Designing a minibinder against a Streptomyces recombinase

The surface covered by the binder lay near the C-terminal end of the target sequence, where helix, loop and strand brought aromatic and aliphatic side chains together with several basic ones. The target was a recombinase family protein from Streptomyces, possibly a single domain of it, and the binder was a helical protein of 91 residues. All structures were computed, and every verdict on binding came from assessing those modelled interfaces rather than from measurement.

Target sequence: MNEPMEERRVSRDSMVTELIPAIGYIRVNTARVFTDSEGQRKSIEQWAQRSGHLVVDWVEDILVSGEAGRNDLALEELLSRVQKGVAAVVAVDAAYRISRRVEAYRRWNERLVAAGGQLKWALD

Starting binder: MTPAEQMQRMLAIAREEAAKGGDGASDLINAVFPQNPGLIEELEASIDIEAMKKLARELSPEDRRLFKKLIRGLAGFSDRFEAFLESLEAQ

In silico complex, binder last:
């Protein structure tokens, strides 16, 4: 199940023409969901346009309940998709969308890099 | 480490990354974090903002640009870095 297999995998870059595929990650909380989500999406898409990327997938993390503090689940899904070859680039509008804690950001980023991925911030 | 030493360590890595074409804030932070375990946590706990501001004013234009990008990258992680960024950008 977790083992590398000869099982057919999506070929890296076989479907990409000249743009670099990216996964967009959006995180909102309930207080600002609608305006903040639209702004994040637009920011990431504009970044992709000017940097030669194509956003081929989105992961949206909506903090609609207090117990949800489960952006861990969305961040694990991001890593899984990178591992499966959906894209090697993950884009957020700002670093704190991953975490507001430096330690947690660093650990997640290290895991992303180990999976062959790279994190980019649209508001660079 | 002194504030000057902290700044120089971060800038040395940032310059090297920028020379490869990776001078966005995410590129710079992702280059600095793996090479300096604990440095960012140390800065967050004990950064001398006034000393750093004075040192930043004396940087070359390019080094100052890179340093501001690094602080912009750190700003989302704590109120202290956010206040520092605002202080650096006040003109």
């Amino acid at each position: 199940m977790n083992e590398p297999m000869e099982e057919r995998r999506v070929s890296r870059d076989s479907m990409v023409t000249e743009l670099i595929p990216a996964i967009g990650y959006i995180r909102v909380n309930t207080a600002r969901v609608f305006t903040d989500s639209e702004g994040q999406r637009k920011s990431i898409e504009q970044w992709a346009q000017r940097s030669g990327h194509l956003v081929v997938d989105w992961v949206e993390d909506i903090l609609v309940s207090g117990e949800a503090g489960r952006n861990d689940l969305a961040l694990e899904e991001l890593l899984s998709r990178v591992q499966k070859g959906v894209a090697a680039v993950v884009a957020v509008d700002a670093a704190y969308r991953i975490s507001r804690r430096v330690e947690a950001y660093r650990r997640w980023n290290e895991r992303l890099v180990a999976a062959g991925g790279q994190l980019k911030w649209a508001l660079d | 480490m002194t504030p000057a030493e902290q700044m120089q360590r971060m800038l040395a890595i940032a310059r090297e990354e920028a020379a490869k074409g990776g001078d966005g804030a995410s590129d710079l932070i992702n280059a600095v974090f793996p090479q300096n375990p604990g440095l960012i946590e140390e800065l967050e706990a004990s950064i001398d903002i006034e000393a750093m501001k004075k040192l930043a004013r004396e940087l070359s234009p390019e080094d100052r640009r890179l340093f501001k990008k690094l602080i912009r990258g750190l700003a989302g992680f704590s109120d202290r870095f956010e206040a520092f960024l605002e202080s650096l950008e006040a003109q």

Each variant was made from the running best, initially the starting binder. Below, residues numbered 95 or higher belong to the target, and all others to the binder.

The first variant combined F33->L and F77->Y. F33 rested against target V102 and Y105, while F77 reached from a loop into a pocket formed by A95, R100, R101, V102 and Y105. The pair was predicted to weaken binding. No reliable bound arrangement emerged, so contacts could not show which swap was responsible.

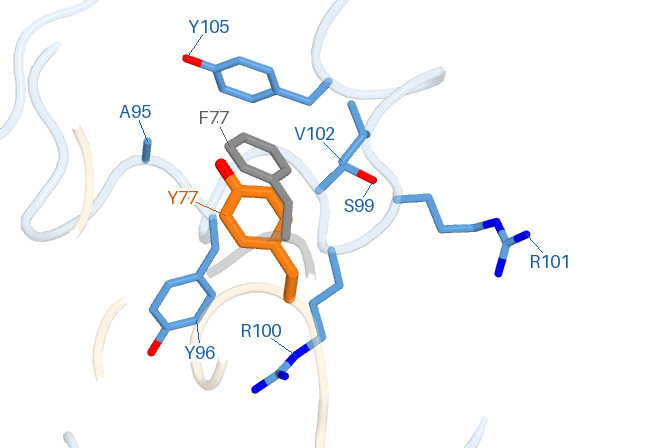
F77->Y near target A95, V102 and Y105, with the old side chain gray, the new one orange and target residues blue. In every panel, a dashed line is a polar contact in that particular model; a bond that most other predictions lack is treated as absent in the text.

Next came S26->D, D27->N, E41->Y and F77->Y. In helix 2, S26 lay against target K120 and W121 and hydrogen-bonded to the W121 backbone, while D27 formed a salt bridge with K120. E41 in helix 3 paired with R106, and F77 occupied the pocket. The result was a predicted loss. The binder's placement was uncertain, perhaps because the acids of both salt bridges were gone.

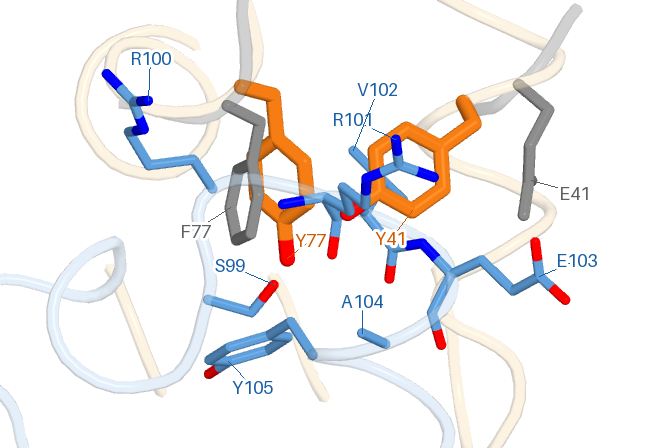
F77->Y and E41->Y, overlaid on the earlier pose near target V102, E103 and Y105.

Another variant carried G24->D, I29->V, F33->H and F77->M. Loop residue G24 grazed target D124, I29 leaned on W121, and both phenylalanines touched V102 and Y105. Predicted binding was greatly improved, and this became the running best. V29 kept W121, H33 met Y105 and R106, and M77 settled against A95, V102 and Y105. The unchanged E41 gained packing against V102, E103 and R106. Slimmer side chains may have let the binder seat better, even with D24 near the like-charged D124, but no single swap could be credited.

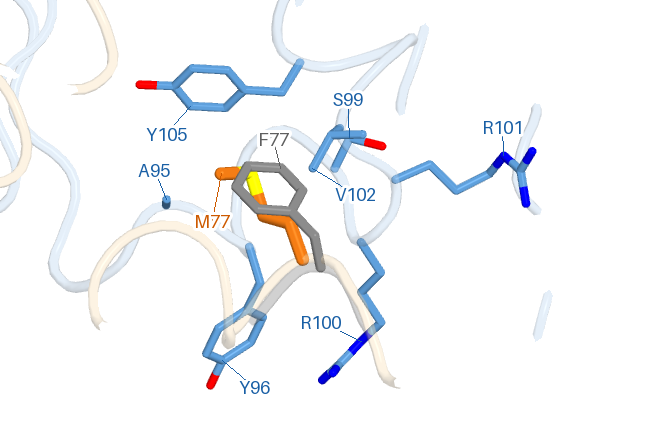
F77->M among target A95, V102 and Y105.

On this background, S26->V, D27->M, E41->L and G76->N were made together. S26 touched target K120 and W121, D27 and E41 held their salt bridges, and loop residue G76 brushed Y96. The combination was predicted to be very damaging. It gave no dependable complex, plausibly because hydrocarbon-rich side chains could not complement the charges of K120 and R106.

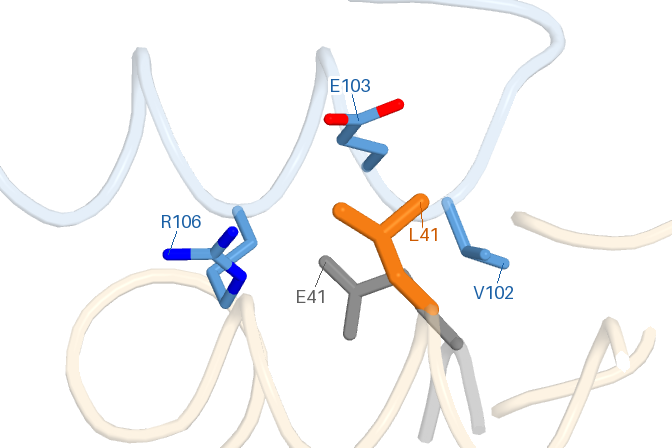
E41->L, overlaid on the earlier pose beside target V102, E103 and R106.

The swaps V29->M, G38->E, E41->D and G73->F followed. V29 packed against target W121, which G73 in helix 5 just reached, and E41 paired with R106, which loop residue G38 skimmed. A large predicted loss resulted, with no clear docking position. Added bulk may have crowded W121, or the shorter aspartate may have fallen short of R106.

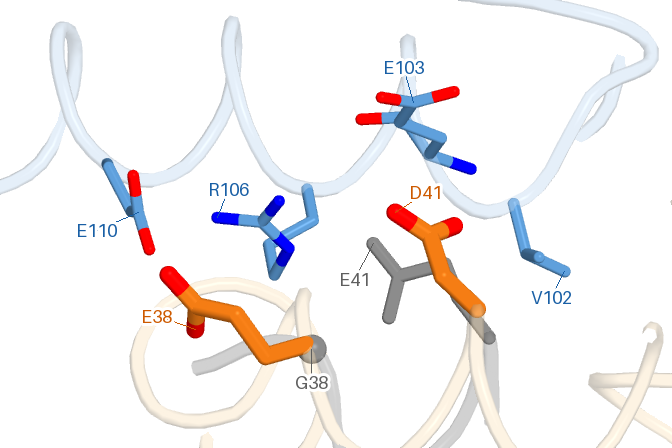
E41->D and G38->E, overlaid on the earlier pose near target E103, R106 and E110.

The single swap E44->Q removed a charge from helix 3, at a position in glancing contact with target V102. Predicted binding was reduced. Q44 touched V102 just as lightly, so the contacts did not explain the difference.

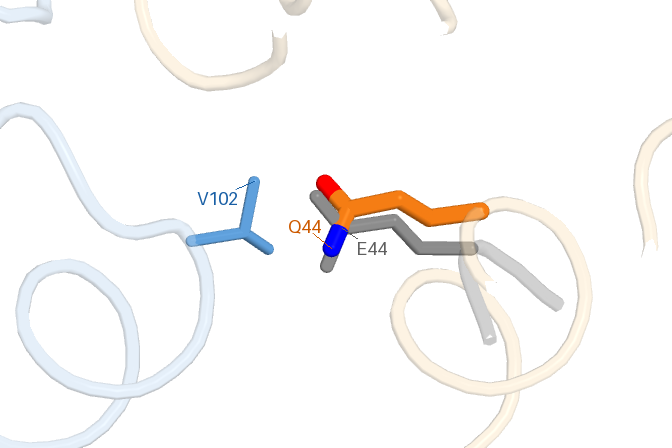
E44->Q beside target V102.

S26->G was then paired with E44->R, altering the serine against target K120 and W121 and the glutamate near V102. This was predicted to weaken binding sharply, and the binder could not be placed reliably. Glycine may have loosened helix 2, while arginine brought positive charge toward an already basic surface.

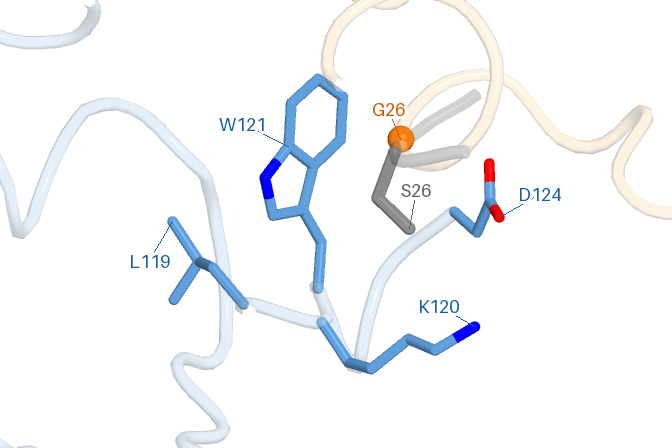
S26->G, overlaid on the earlier pose by target L119, K120 and W121.

H33->L changed only the helix 2 histidine lying on target Y105 and R106. It was predicted to be advantageous and was carried into the running best. L33 kept the same partners, although E41 lost its packing on V102. Leucine probably suited the tyrosine ring and the arginine's aliphatic stem better than polar histidine did. L33 had also appeared in the first variant, a reminder that a losing combination can contain a residue useful in another setting.

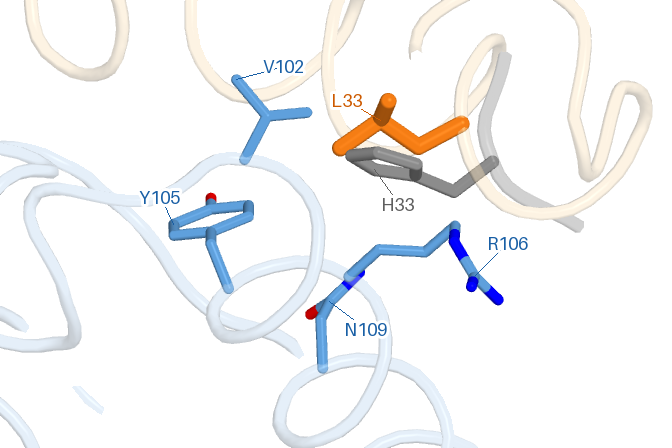
H33->L next to target Y105 and R106.

M77->Q put an amide where methionine contacted target A95, V102 and Y105. The predicted loss was large. Q77 retained A95 and Y105 but no longer packed on V102. Since the two side chains are similar in length, the pocket seemed to need nonpolar character as well as reach.

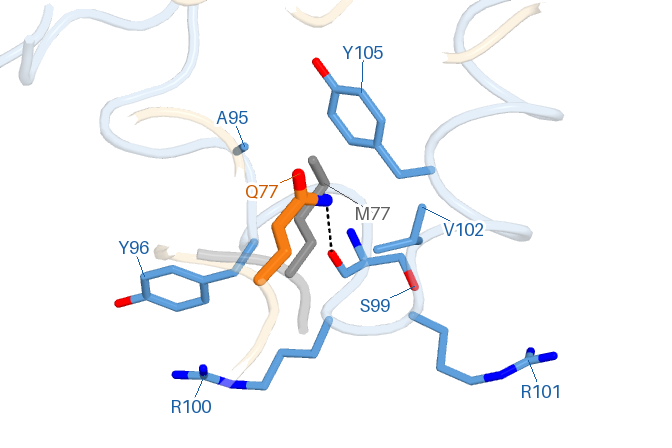
M77->Q among target A95, V102 and Y105.

The next variant joined P34->A to E44->Q. P34 in helix 2 made marginal contact with target E110, as E44 did with V102. Together they gave a predicted gain and became the running best. A34 had no consistent partner, Q44 lightly touched V102 and E103, and M77 added packing on Y96. Because E44->Q alone had been unfavorable earlier, relieving the helix of a proline was a plausible cause, though P34->A was never tested alone.

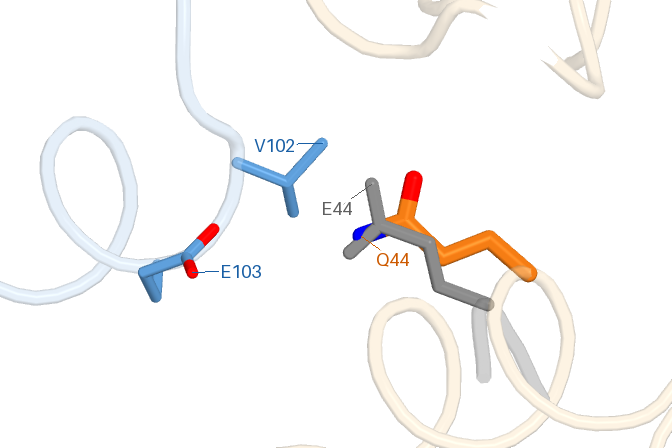
E44->Q near target V102 and E103.

D27->S, E41->Q, Q44->E and M77->A were then combined. D27 and E41 were the salt-bridge partners of target K120 and R106, Q44 skirted V102 and E103, and M77 now contacted A95, Y96, R100, V102 and Y105. Predicted binding was greatly reduced. S27 hydrogen-bonded to K120 and Q41 to E103, while E44 only brushed V102 and A77 scarcely reached R100. Neutral hydrogen bonds apparently could not make up for lost salt bridges and a vacated pocket.

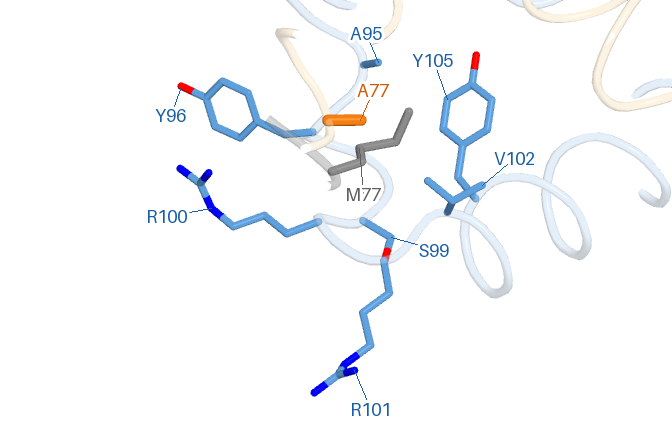
M77->A with target A95, Y96, R100, V102 and Y105.

L33->E introduced an acid where leucine lay across target Y105 and R106. It was predicted to be highly damaging. E33 still packed against R106 but lost Y105, suggesting that covering the ring mattered more than offering the arginine an opposite charge.

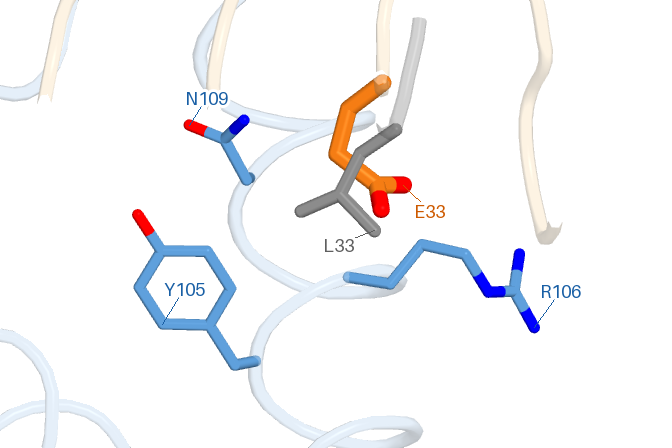
L33->E beside target Y105, R106 and N109.

Another variant repeated L33->E at that site and added S26->M, where serine adjoined target K120 and W121. It gave a large predicted loss against the running best. Unlike L33->E alone, it yielded no credible bound arrangement, hinting that methionine fitted poorly beside the target strand.

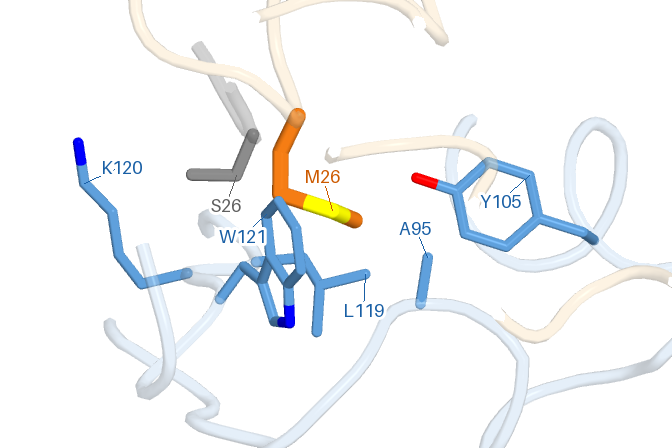
S26->M near target L119, K120 and W121.

S26->F, P37->W, E41->M and G73->Y came next. S26 and G73 bordered target W121, loop residue P37 rested on R106, and E41 paired with R106 while touching V102 and E103. The set was predicted to weaken binding severely. No trustworthy placement was found, possibly because the new aromatic rings obstructed a close approach.

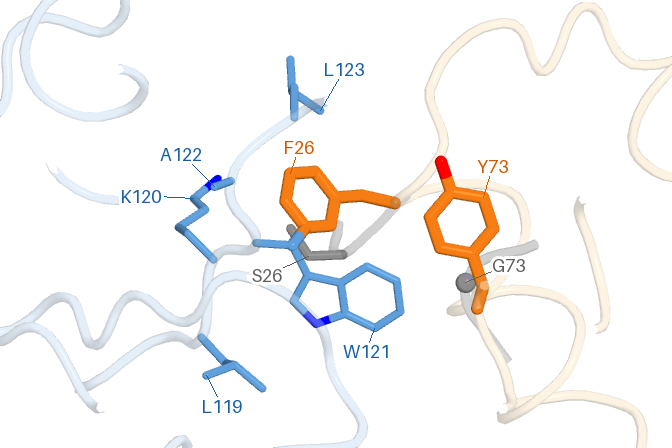
S26->F and G73->Y along target K120, W121 and A122.

S26->E and I40->W enlarged the serine against target K120 and W121 and a helix 3 isoleucine that just reached V102. Predicted binding was much reduced, and the docking was unresolved. Any attraction between glutamate and K120 may have been outweighed by crowding at either site.

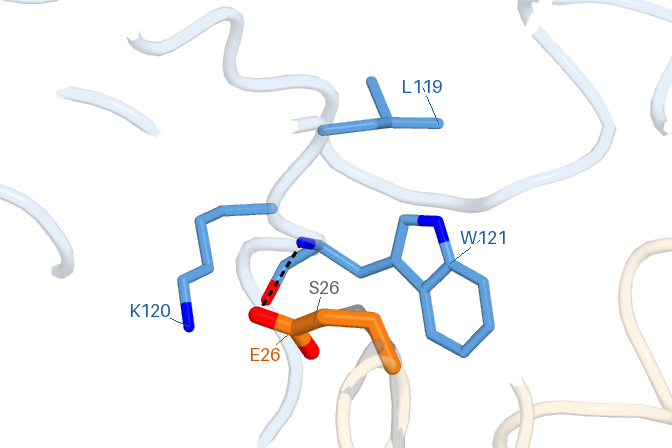
S26->E beside target L119, K120 and W121.

A further variant carried S26->Q, N30->F, L33->Q and E41->M. N30 in helix 2 hydrogen-bonded to target Y105 and the L119 backbone, S26 touched K120 and W121, L33 covered Y105 and R106, and E41 paired with R106. These swaps produced a large predicted loss and no well-defined complex. Phenylalanine cannot make asparagine's side-chain hydrogen bonds, although any of the other swaps could have contributed.

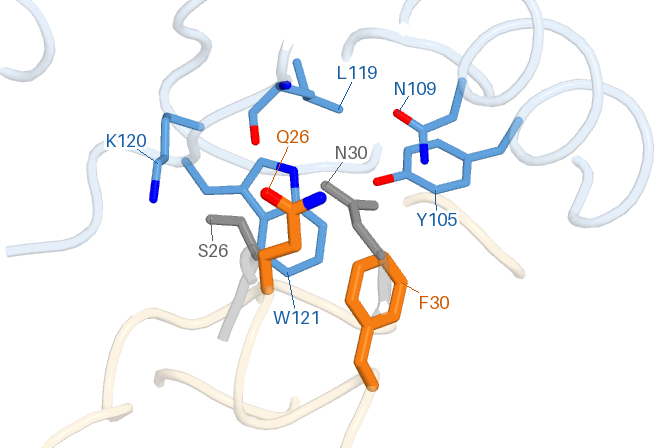
S26->Q and N30->F near target Y105, L119 and W121.

V29->L lengthened the helix 2 side chain resting on target W121. It was predicted to be tolerated, with binding essentially unchanged, and the running best kept valine. L29 reached Y105 as well as W121, but N30 lost its hydrogen bond to Y105, so the effects may have cancelled.

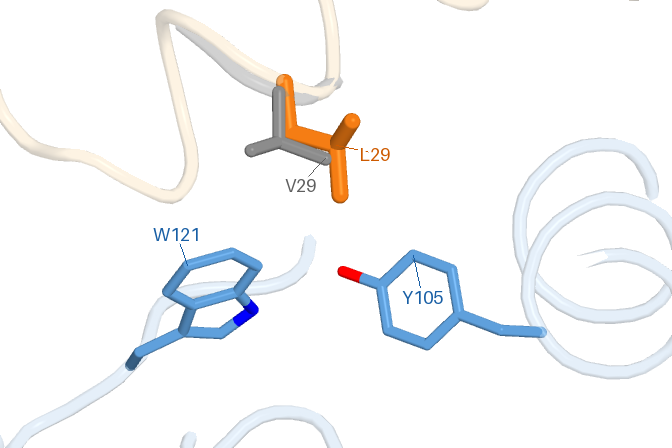
V29->L with target Y105 and W121.

The best design overall differed from the start by G24->D, I29->V, F33->L, P34->A, E44->Q and F77->M. Its interface was modelled with confidence, and its predicted binding was greatly improved over the starting binder.

Final binder: MTPAEQMQRMLAIAREEAAKGGDDASDLVNAVLAQNPGLIEELQASIDIEAMKKLARELSPEDRRLFKKLIRGLAGMSDRFEAFLESLEAQ

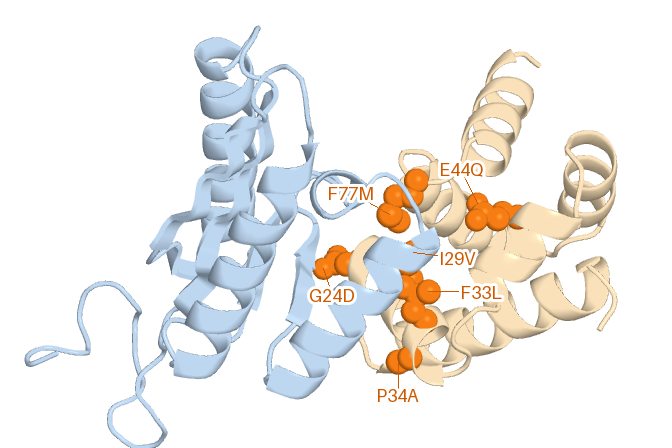
The final complex, with the target pale blue, the binder pale orange and side chains that differ from the start as orange spheres.

For this target, the predictions favored moderately sized nonpolar side chains at the center of the interface: methionine at binder position 77 in the pocket around A95, V102 and Y105, leucine at 33 over Y105 and R106, and valine or leucine at 29, joining A25 against W121. Around them, the favored designs kept N30 to hydrogen-bond with the L119 backbone, D27 and E41 to pair with K120 and R106, and a small serine at 26 against the strand. Every variant that altered these polar positions was a predicted loss, though always with other swaps present. The clearest things to avoid were glutamine at 77 and glutamate at 33; more tentatively, the predictions also disfavored giving up the salt bridges or adding bulk at 26 and 73.